The target is a DUF2188 domain-containing protein from Alphaproteobacteria.

Target sequence: MSRTQYFVVHHEGQWKVKLNGTHYGPYNSQAAAARAAVDAAHKAGDQGYDAQVLVQGQNNQFRTEWTYGNDPYPPRG

Starting nanobody, numbered sequentially along the chain: QLQLVESGGGLVQAGGSMRLSCAASRNIQFYAMGWHRQAPGKQRELVAKIIGDSTDYADSVKGRFTISRDNTKNTVYLQMNSLKVEDTAVYYCAAFHSVYGGAYWGQGTQVTVSS

This is the structural model for those sequences.
């Protein structure tokens, strides 16, 4: 079954969470958007989804920030 | 708060077809919806998911099961074709809001496939 990926993006001048092409937010910071994405991915993981959070970095590249089953919840600072 | 009620389960012969429905108490447009099953003595497993228009399936049901939704009726469906005795389980509808809010489960509906 395909992975469920939450993307933390800077979109239209704001930090947002993107899932399957839909943007949610805005959030006051990258960190706030990332925490919302982790909370959502954790709920998805509890329902058996293969969920992870990716955060937009330099040059439109994404880094994996959190993966259900590999990283603690709640996340550490 | 989202309430989910499954229907459509029952007894069917192997090779047969059955459609399950999951009626939601409110609009499901921004919810991820899934069908789970739990066979006796086994762990509950996610067998089909739909997020927006994107669908996917567990390998054991791929090509035989189809998940769909009708947002105007707040209903999610599971069409099950070419049923096998191994598909016998209680089937649960489950949902979580894509980003916000909580997670919810239905009460389950029994599907029994006889040889």
């Amino acid at each position: 079954m395909s992975r469920t990926q939450y993307f933390v993006v800077h979109h239209e001048g704001q930090w947002k969470v993107k899932l399957n092409g839909t943007h949610y937010g805005p959030y006051n910071s990258q960190a706030a958007a990332a925490r919302a994405a982790v909370d959502a991915a954790h709920k998805a993981g509890d329902q058996g989804y293969d969920a992870q959070v990716l955060v937009q970095g330099q040059n439109n590249q994404f880094r994996t920030e959190w993966t259900y089953g590999n990283d603690p919840y709640p996340p550490r600072g | 708060q989202l309430q989910l009620v499954e229907s459509g389960g029952g007894l069917v012969q192997a090779g047969g077809s059955m459609r399950l429905s999951c009626a939601a108490s409110r609009n499901i447009q921004f919810y991820a919806m899934g069908w789970h099953r739990q066979a006796p003595g086994k762990q509950r497993e996610l067998v089909a998911k739909i997020i927006g228009d994107s669908t996917d399936y567990a390998d054991s049901v791929k090509g035989r099961f189809t998940i769909s939704r009708d947002n105007t009726k707040n209903t999610v469906y599971l069409q099950m074709n070419s049923l096998k005795v191994e598909d016998t389980a209680v089937y649960y509808c489950a949902a979580f809001h894509s980003v916000y809010g909580g997670a919810y489960w239905g009460q389950g509906t029994q599907v029994t496939v006889s040889s």

The structures and binding outcomes described here are computed predictions, not measurements.

How does the Lys49Arg/Val99Ala mutant bind compared with its parent, the starting nanobody?

Prediction: Much more weakly. In the parent, Lys49 in CDR2 lies against the target's Met1 and Tyr49 and hydrogen-bonds to Thr4 and the Ser2 backbone. Val99 in CDR3 rests on the target's Val17 and Tyr24. The mutant has no reliable bound structure. Arginine's broader tip may fit those polar partners poorly, and alanine may leave a hydrophobic gap, but the effects cannot be separated.

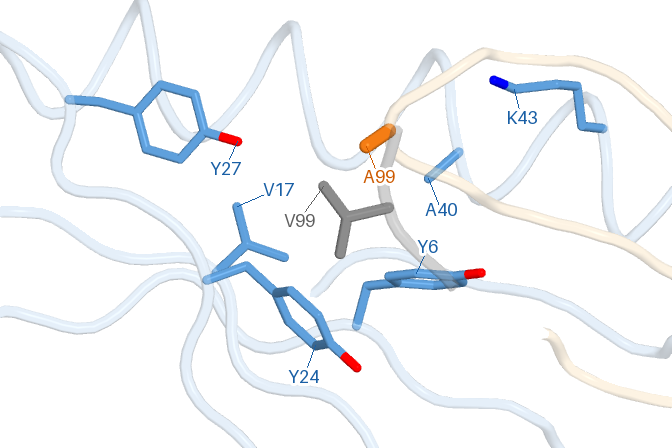
Val99Ala laid onto the parent's pose near target Val17 and Tyr24, with the old side chain gray, the new one orange and target residues blue. Each close-up shows one of several predicted models, with close polar atoms joined by dashes; the description keeps to bonds found in a majority of the models.

Can I order Phe30Arg/Ala95Asn without worrying about losing binding?

Prediction: No, binding is expected to drop sharply. The parent's Phe30, in CDR1, leans on target Tyr24, and the backbone of its Ala95 hydrogen-bonds to target Gln47. The mutant cannot be placed with confidence. Trading an aromatic ring for a charge could be costly, as could crowding that backbone bond with a larger side chain.

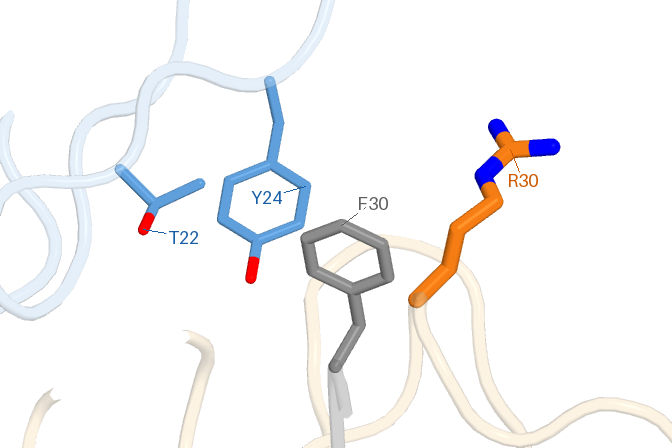
Phe30Arg with target Thr22 and Tyr24.

Weaker or stronger: the binder with Lys49His/Tyr100Leu?

Prediction: Far weaker. The parent's Tyr100 sits against target Tyr24 and hydrogen-bonds to the backbone of target Gly25. Leucine has neither ring nor hydroxyl, and histidine may be too short to reach lysine's partners near the target's N-terminus. With no dependable pose for the mutant, both explanations are inferences.

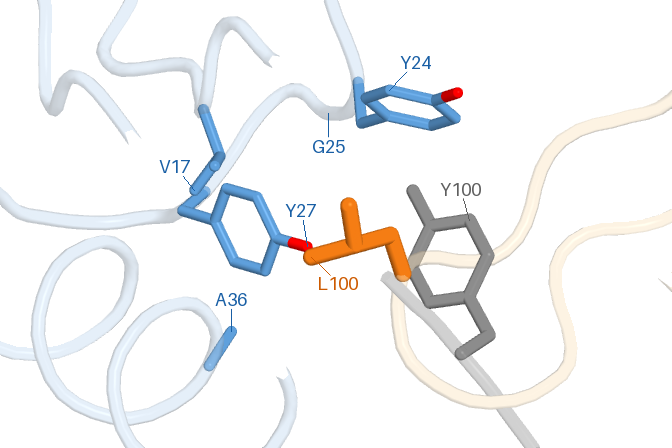
Tyr100Leu with target Tyr24, Gly25 and Tyr27.

Should I worry about what Phe30Met/Ile51Tyr does to binding?

Prediction: Yes, binding is predicted to worsen greatly. Ile51 in the parent's CDR2 nestles among target Leu19, Asn20 and Tyr49, with its backbone bonded to Asn20. Tyrosine may be too bulky there, while methionine at binder position 30 gives up a flat ring beside target Tyr24. No convincing complex emerges to show which matters more.

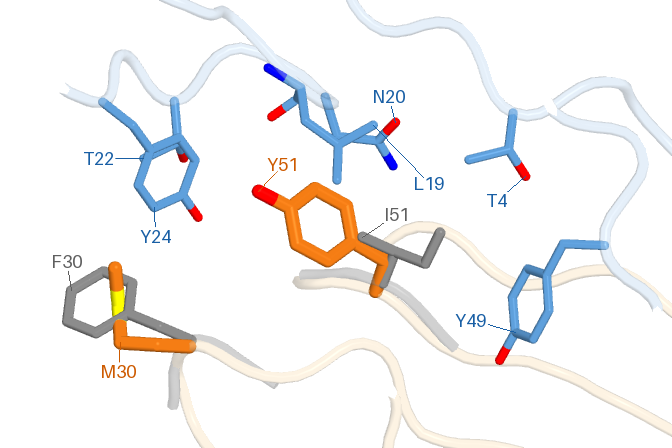
Ile51Tyr and Phe30Met laid onto the parent's pose, with target Leu19, Asn20, Tyr24 and Tyr49.

Which word fits the binding of Ser98Asn/Gly101Arg: stronger or weaker?

Prediction: Stronger. Like the serine before it, the binder's Asn98 touches target Tyr24 and makes a backbone hydrogen bond to target Tyr6. The longer amide side chain also reaches target Leu19, and a hydrogen bond to Tyr24 appears.

Arg101 only grazes target Lys43, losing the backbone bond that glycine made, but the backbones of the binder's His97 and Tyr100 now bond to that lysine. Its Val99 also gains contact with target Tyr6. The loop seems better seated overall, though neither mutation can take sole credit. This mutant becomes the parent.

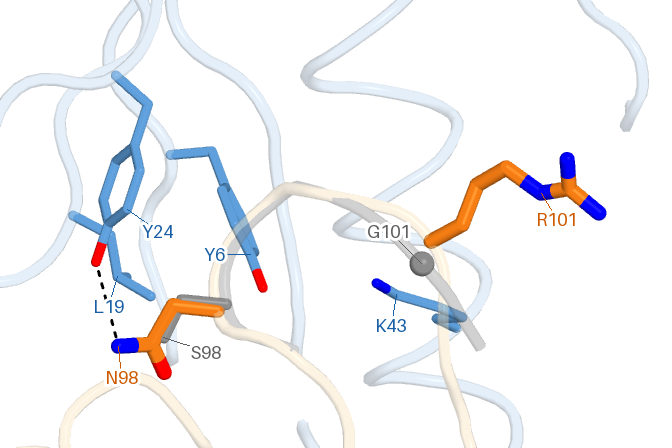
Ser98Asn and Gly101Arg with target Tyr6, Leu19, Tyr24 and Lys43.

Is Phe96Thr/Gly102Asn worse at binding than the new parent?

Prediction: Yes, much worse. The parent's Phe96 spreads across target Lys43, Ala44 and Tyr49, while its Gly102 just brushes Lys43. Threonine covers less surface, and asparagine may restrict a loop shape that glycine allows. The mutant's placement is too uncertain to blame either one.

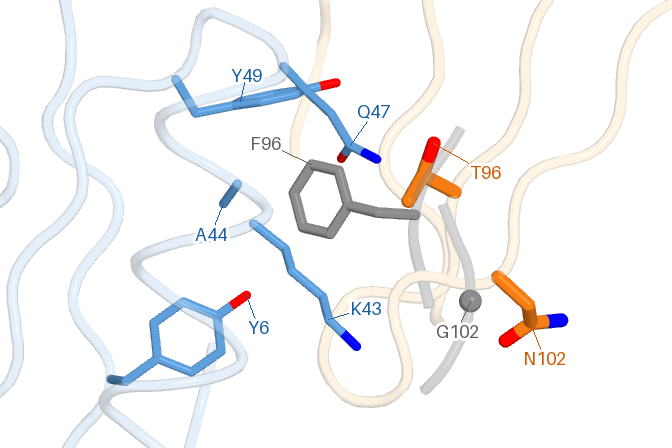
Phe96Thr and Gly102Asn with target Lys43, Ala44, Gln47 and Tyr49.

How does Phe30Leu/Lys49Asn bind compared with the parent?

Prediction: Far more weakly. Phe30 makes only glancing contact with target Tyr24 in this parent, whereas Lys49 still bonds to target Ser2 and Thr4. No trustworthy pose is found for the mutant. Asparagine lacks lysine's reach and charge, a plausible cause, although the leucine may contribute.

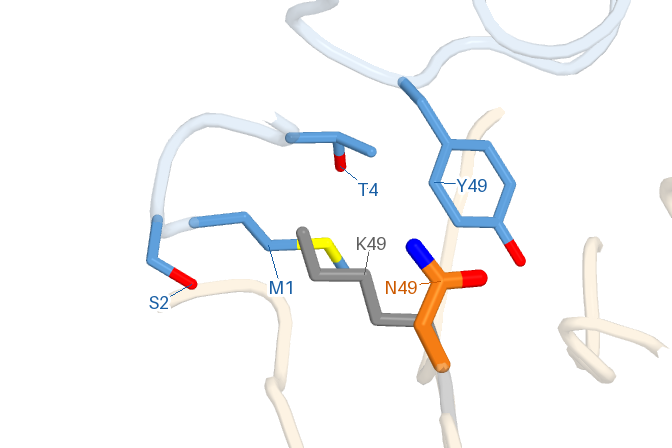
Lys49Asn laid onto the parent's pose, with target Met1, Ser2, Thr4 and Tyr49.

Can I order Ala58Val/Ala94Thr and expect to keep binding?

Prediction: No, binding likely drops. Binder position 58 skims target Met1 as either alanine or valine, and Thr94 loses alanine's faint contact with target Gln47. The larger changes are indirect. The binder's Ala95 loses its backbone bond to Gln47, and its Val99 leaves target Tyr6 and Val17. New contacts, from binder Phe30 to target Thr22 and a hydrogen bond from binder Trp105 to Gln47, apparently do not compensate. The added branched side chains may nudge CDR3 out of place.

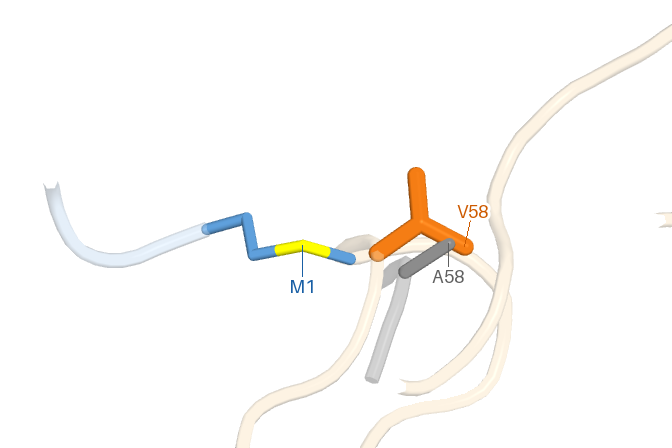
Ala58Val with target Met1.

Weaker or stronger: the binder with Asn98Leu/Val99Met?

Prediction: Much weaker. Leu98 keeps the backbone bond to target Tyr6 and the contact with Leu19, but leaves Tyr24, hydrogen bond included, for target Thr4 and Tyr49. Met99 keeps valine's partners and extends to target Ala36 and Ala40. Meanwhile, the binder's Met33, Ile51 and Ala95 lose their backbone bonds to target Tyr49, Asn20 and Gln47, respectively. The extra hydrophobic contact seems to come at the expense of fit across the interface.

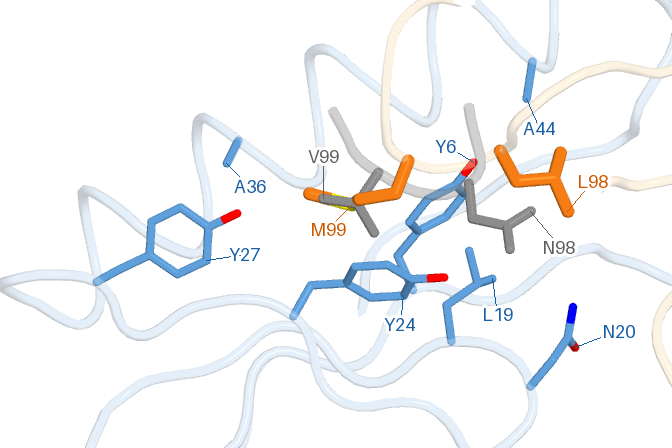
Val99Met and Asn98Leu with target Tyr6, Leu19, Tyr24 and Ala36.

Should I be concerned about binding with Phe96Trp/Val99Trp?

Prediction: Yes, a large loss is expected. The parent's Phe96 meets the target helix at Lys43 and Ala44, and its Val99 fits against target Tyr6, Val17 and Tyr24. Tryptophans at both sites may simply overfill the space, though the mutant yields no reliable complex to confirm it.

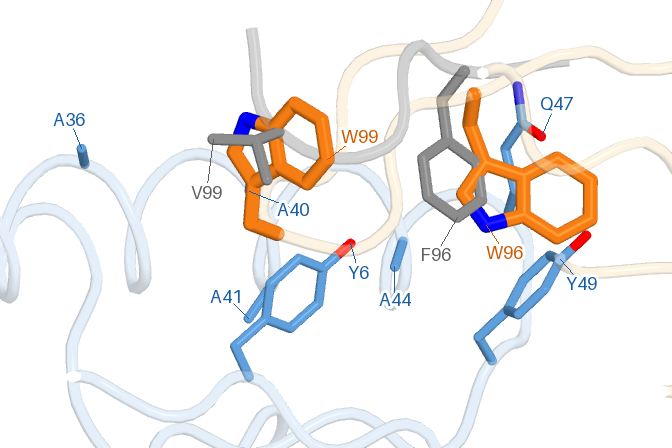
Val99Trp and Phe96Trp laid onto the parent's pose, with target Tyr6, Ala40, Ala44 and Tyr49.

Which word fits the binding of Phe96Tyr/Tyr100Ala: stronger or weaker?

Prediction: Weaker, by a wide margin. Alanine removes the binder's Tyr100 ring from target Tyr24, along with the hydroxyl that can bond to target Gly25. Tyrosine at 96 adds a hydroxyl that may be hard to accommodate near target Ala44 and Tyr49. The mutant's pose is unresolved, so either could be responsible.

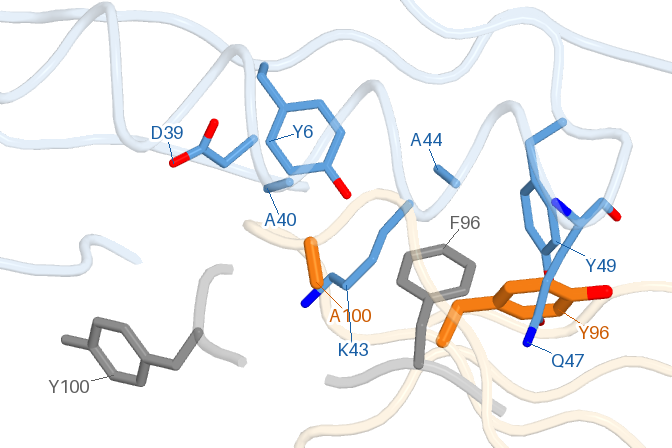
Tyr100Ala and Phe96Tyr laid onto the parent's pose, with target Lys43, Ala44, Gln47 and Tyr49.

Is Tyr57Phe/Phe96Thr worse at binding than the parent?

Prediction: No, it is better. Binder position 57 hardly touches target Met1 with either ring. Thr96 gives up phenylalanine's contact with target Tyr49 but stays on Ala44, reaches Gln47 and hydrogen-bonds to Lys43. A small polar side chain seems to suit this partly polar helix face. The predicted gain comes despite lost backbone bonds from binder Met33 to target Tyr49 and from binder Asn98 to target Tyr6, which Val99 also stops touching.

Phe96Thr fared badly alongside Gly102Asn, which now points to that partner or the combination, although Tyr57Phe may share the credit here. Both mutations are carried into the new parent.

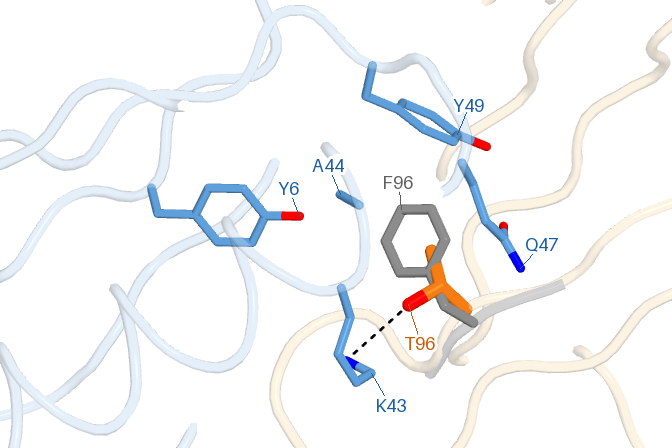
Phe96Thr with target Lys43, Ala44, Gln47 and Tyr49.

How does Met33Arg/Phe57Trp bind compared with this parent?

Prediction: Much more weakly. The parent's Met33 and Phe57 only brush target Tyr49 and Met1, respectively. In the mutant, the nanobody sits differently and neither replacement holds a consistent contact. Such light contacts do not explain so large a loss, though the bigger side chains may not fit the original arrangement.

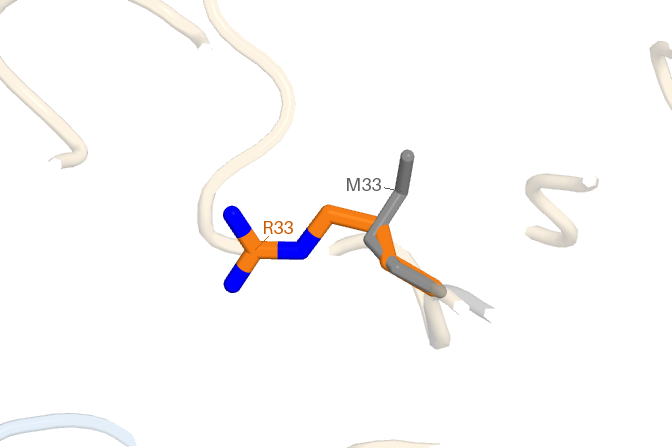
Met33Arg with the parent laid onto the mutant's pose and no target residue close enough to draw.

Can I order Phe30Leu/Tyr100His without risking binding?

Prediction: No, binding should fall steeply. Leu30 still rests on target Tyr24, as phenylalanine does. His100, however, merely grazes target Lys43, losing tyrosine's contact with Tyr24 and its hydrogen bonds to target Gly25 and Lys43. The binder's His97 also lifts off Tyr24, and its Ala103 off Lys43. This suggests that the shorter histidine cannot anchor the loop, though it is not tested alone.

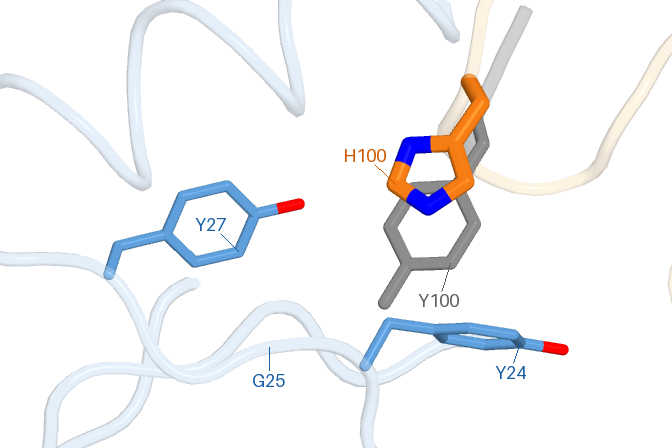
Tyr100His with target Tyr24, Gly25 and Tyr27.

Weaker or stronger: the binder with Ala103Gln/Tyr104Thr?

Prediction: Far weaker. The parent's Ala103 tucks against target Lys43, and its Tyr104 backbone bonds to target Gln47. The mutant has no well-defined placement. Glutamine may crowd the helix, and threonine could shift the backbone that makes the bond.

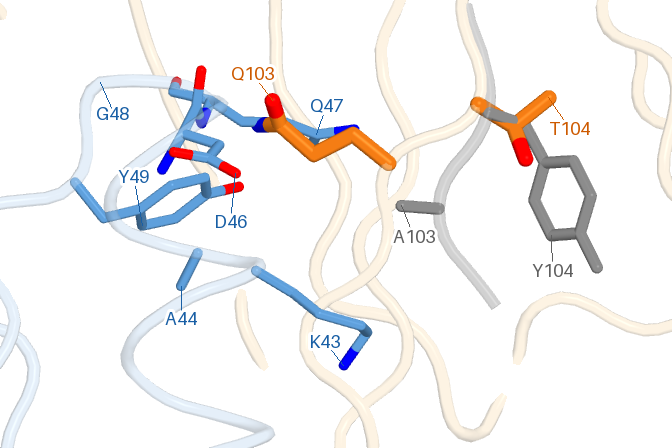
Ala103Gln and Tyr104Thr laid onto the parent's pose, with target Lys43, Asp46 and Gln47.

Should I worry about what Gly34Glu/Thr96Arg does to binding?

Prediction: Yes, it is expected to get much worse. The parent's Gly34 lies just within reach of target Tyr49, and its Thr96 bonds to target Lys43. The mutant adopts another pose, in which neither new residue stays in contact. Arginine may be repelled by that lysine, and glutamate may find no room where glycine sat.

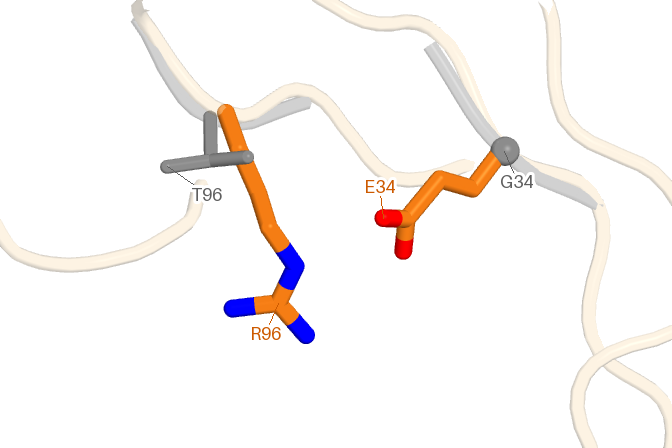
Thr96Arg and Gly34Glu with the parent laid onto the mutant's pose and no target residue close enough to draw.

The best design overall carries Tyr57Phe/Phe96Thr/Ser98Asn/Gly101Arg. It is predicted to bind far better than the starting nanobody, with a confidently modelled interface.

Final sequence: QLQLVESGGGLVQAGGSMRLSCAASRNIQFYAMGWHRQAPGKQRELVAKIIGDSTDFADSVKGRFTISRDNTKNTVYLQMNSLKVEDTAVYYCAATHNVYRGAYWGQGTQVTVSS

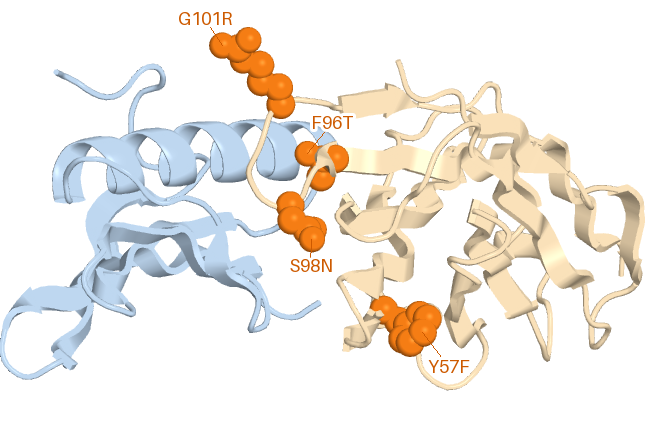
The whole final complex, with the target pale blue, the binder pale orange and side chains that differ from the start as orange spheres.

The predictions favor a binder whose CDR3 spans the target's Tyr24 and the helix bearing Lys43 and Gln47. Because the mutations come in pairs, the preference at each position is an inference. On the binder, the favored set is a small hydrogen-bonding threonine at 96, an amide at 98, a compact valine at 99 and tyrosine at 100. Backbone bonds from binder Ala95, His97, Tyr100 and Tyr104 hold the loop against the helix.

Outside CDR3, the predictions favor keeping the binder's Lys49 and Asp56 for hydrogen bonds to the target's N-terminal segment, its hydrophobic Ile51 beside target Leu19, and its Phe30 on target Tyr24. Framework residues add support, with His36 and Trp105 on target Gln47 and Leu46 on target Met1 and Tyr49. The changes to avoid in the binder appear to be replacing Lys49 or Tyr100, enlarging Val99, adding bulk or charge at lightly touching positions such as 33 and 34, and gaining hydrophobic contact at the cost of the wider hydrogen-bond network.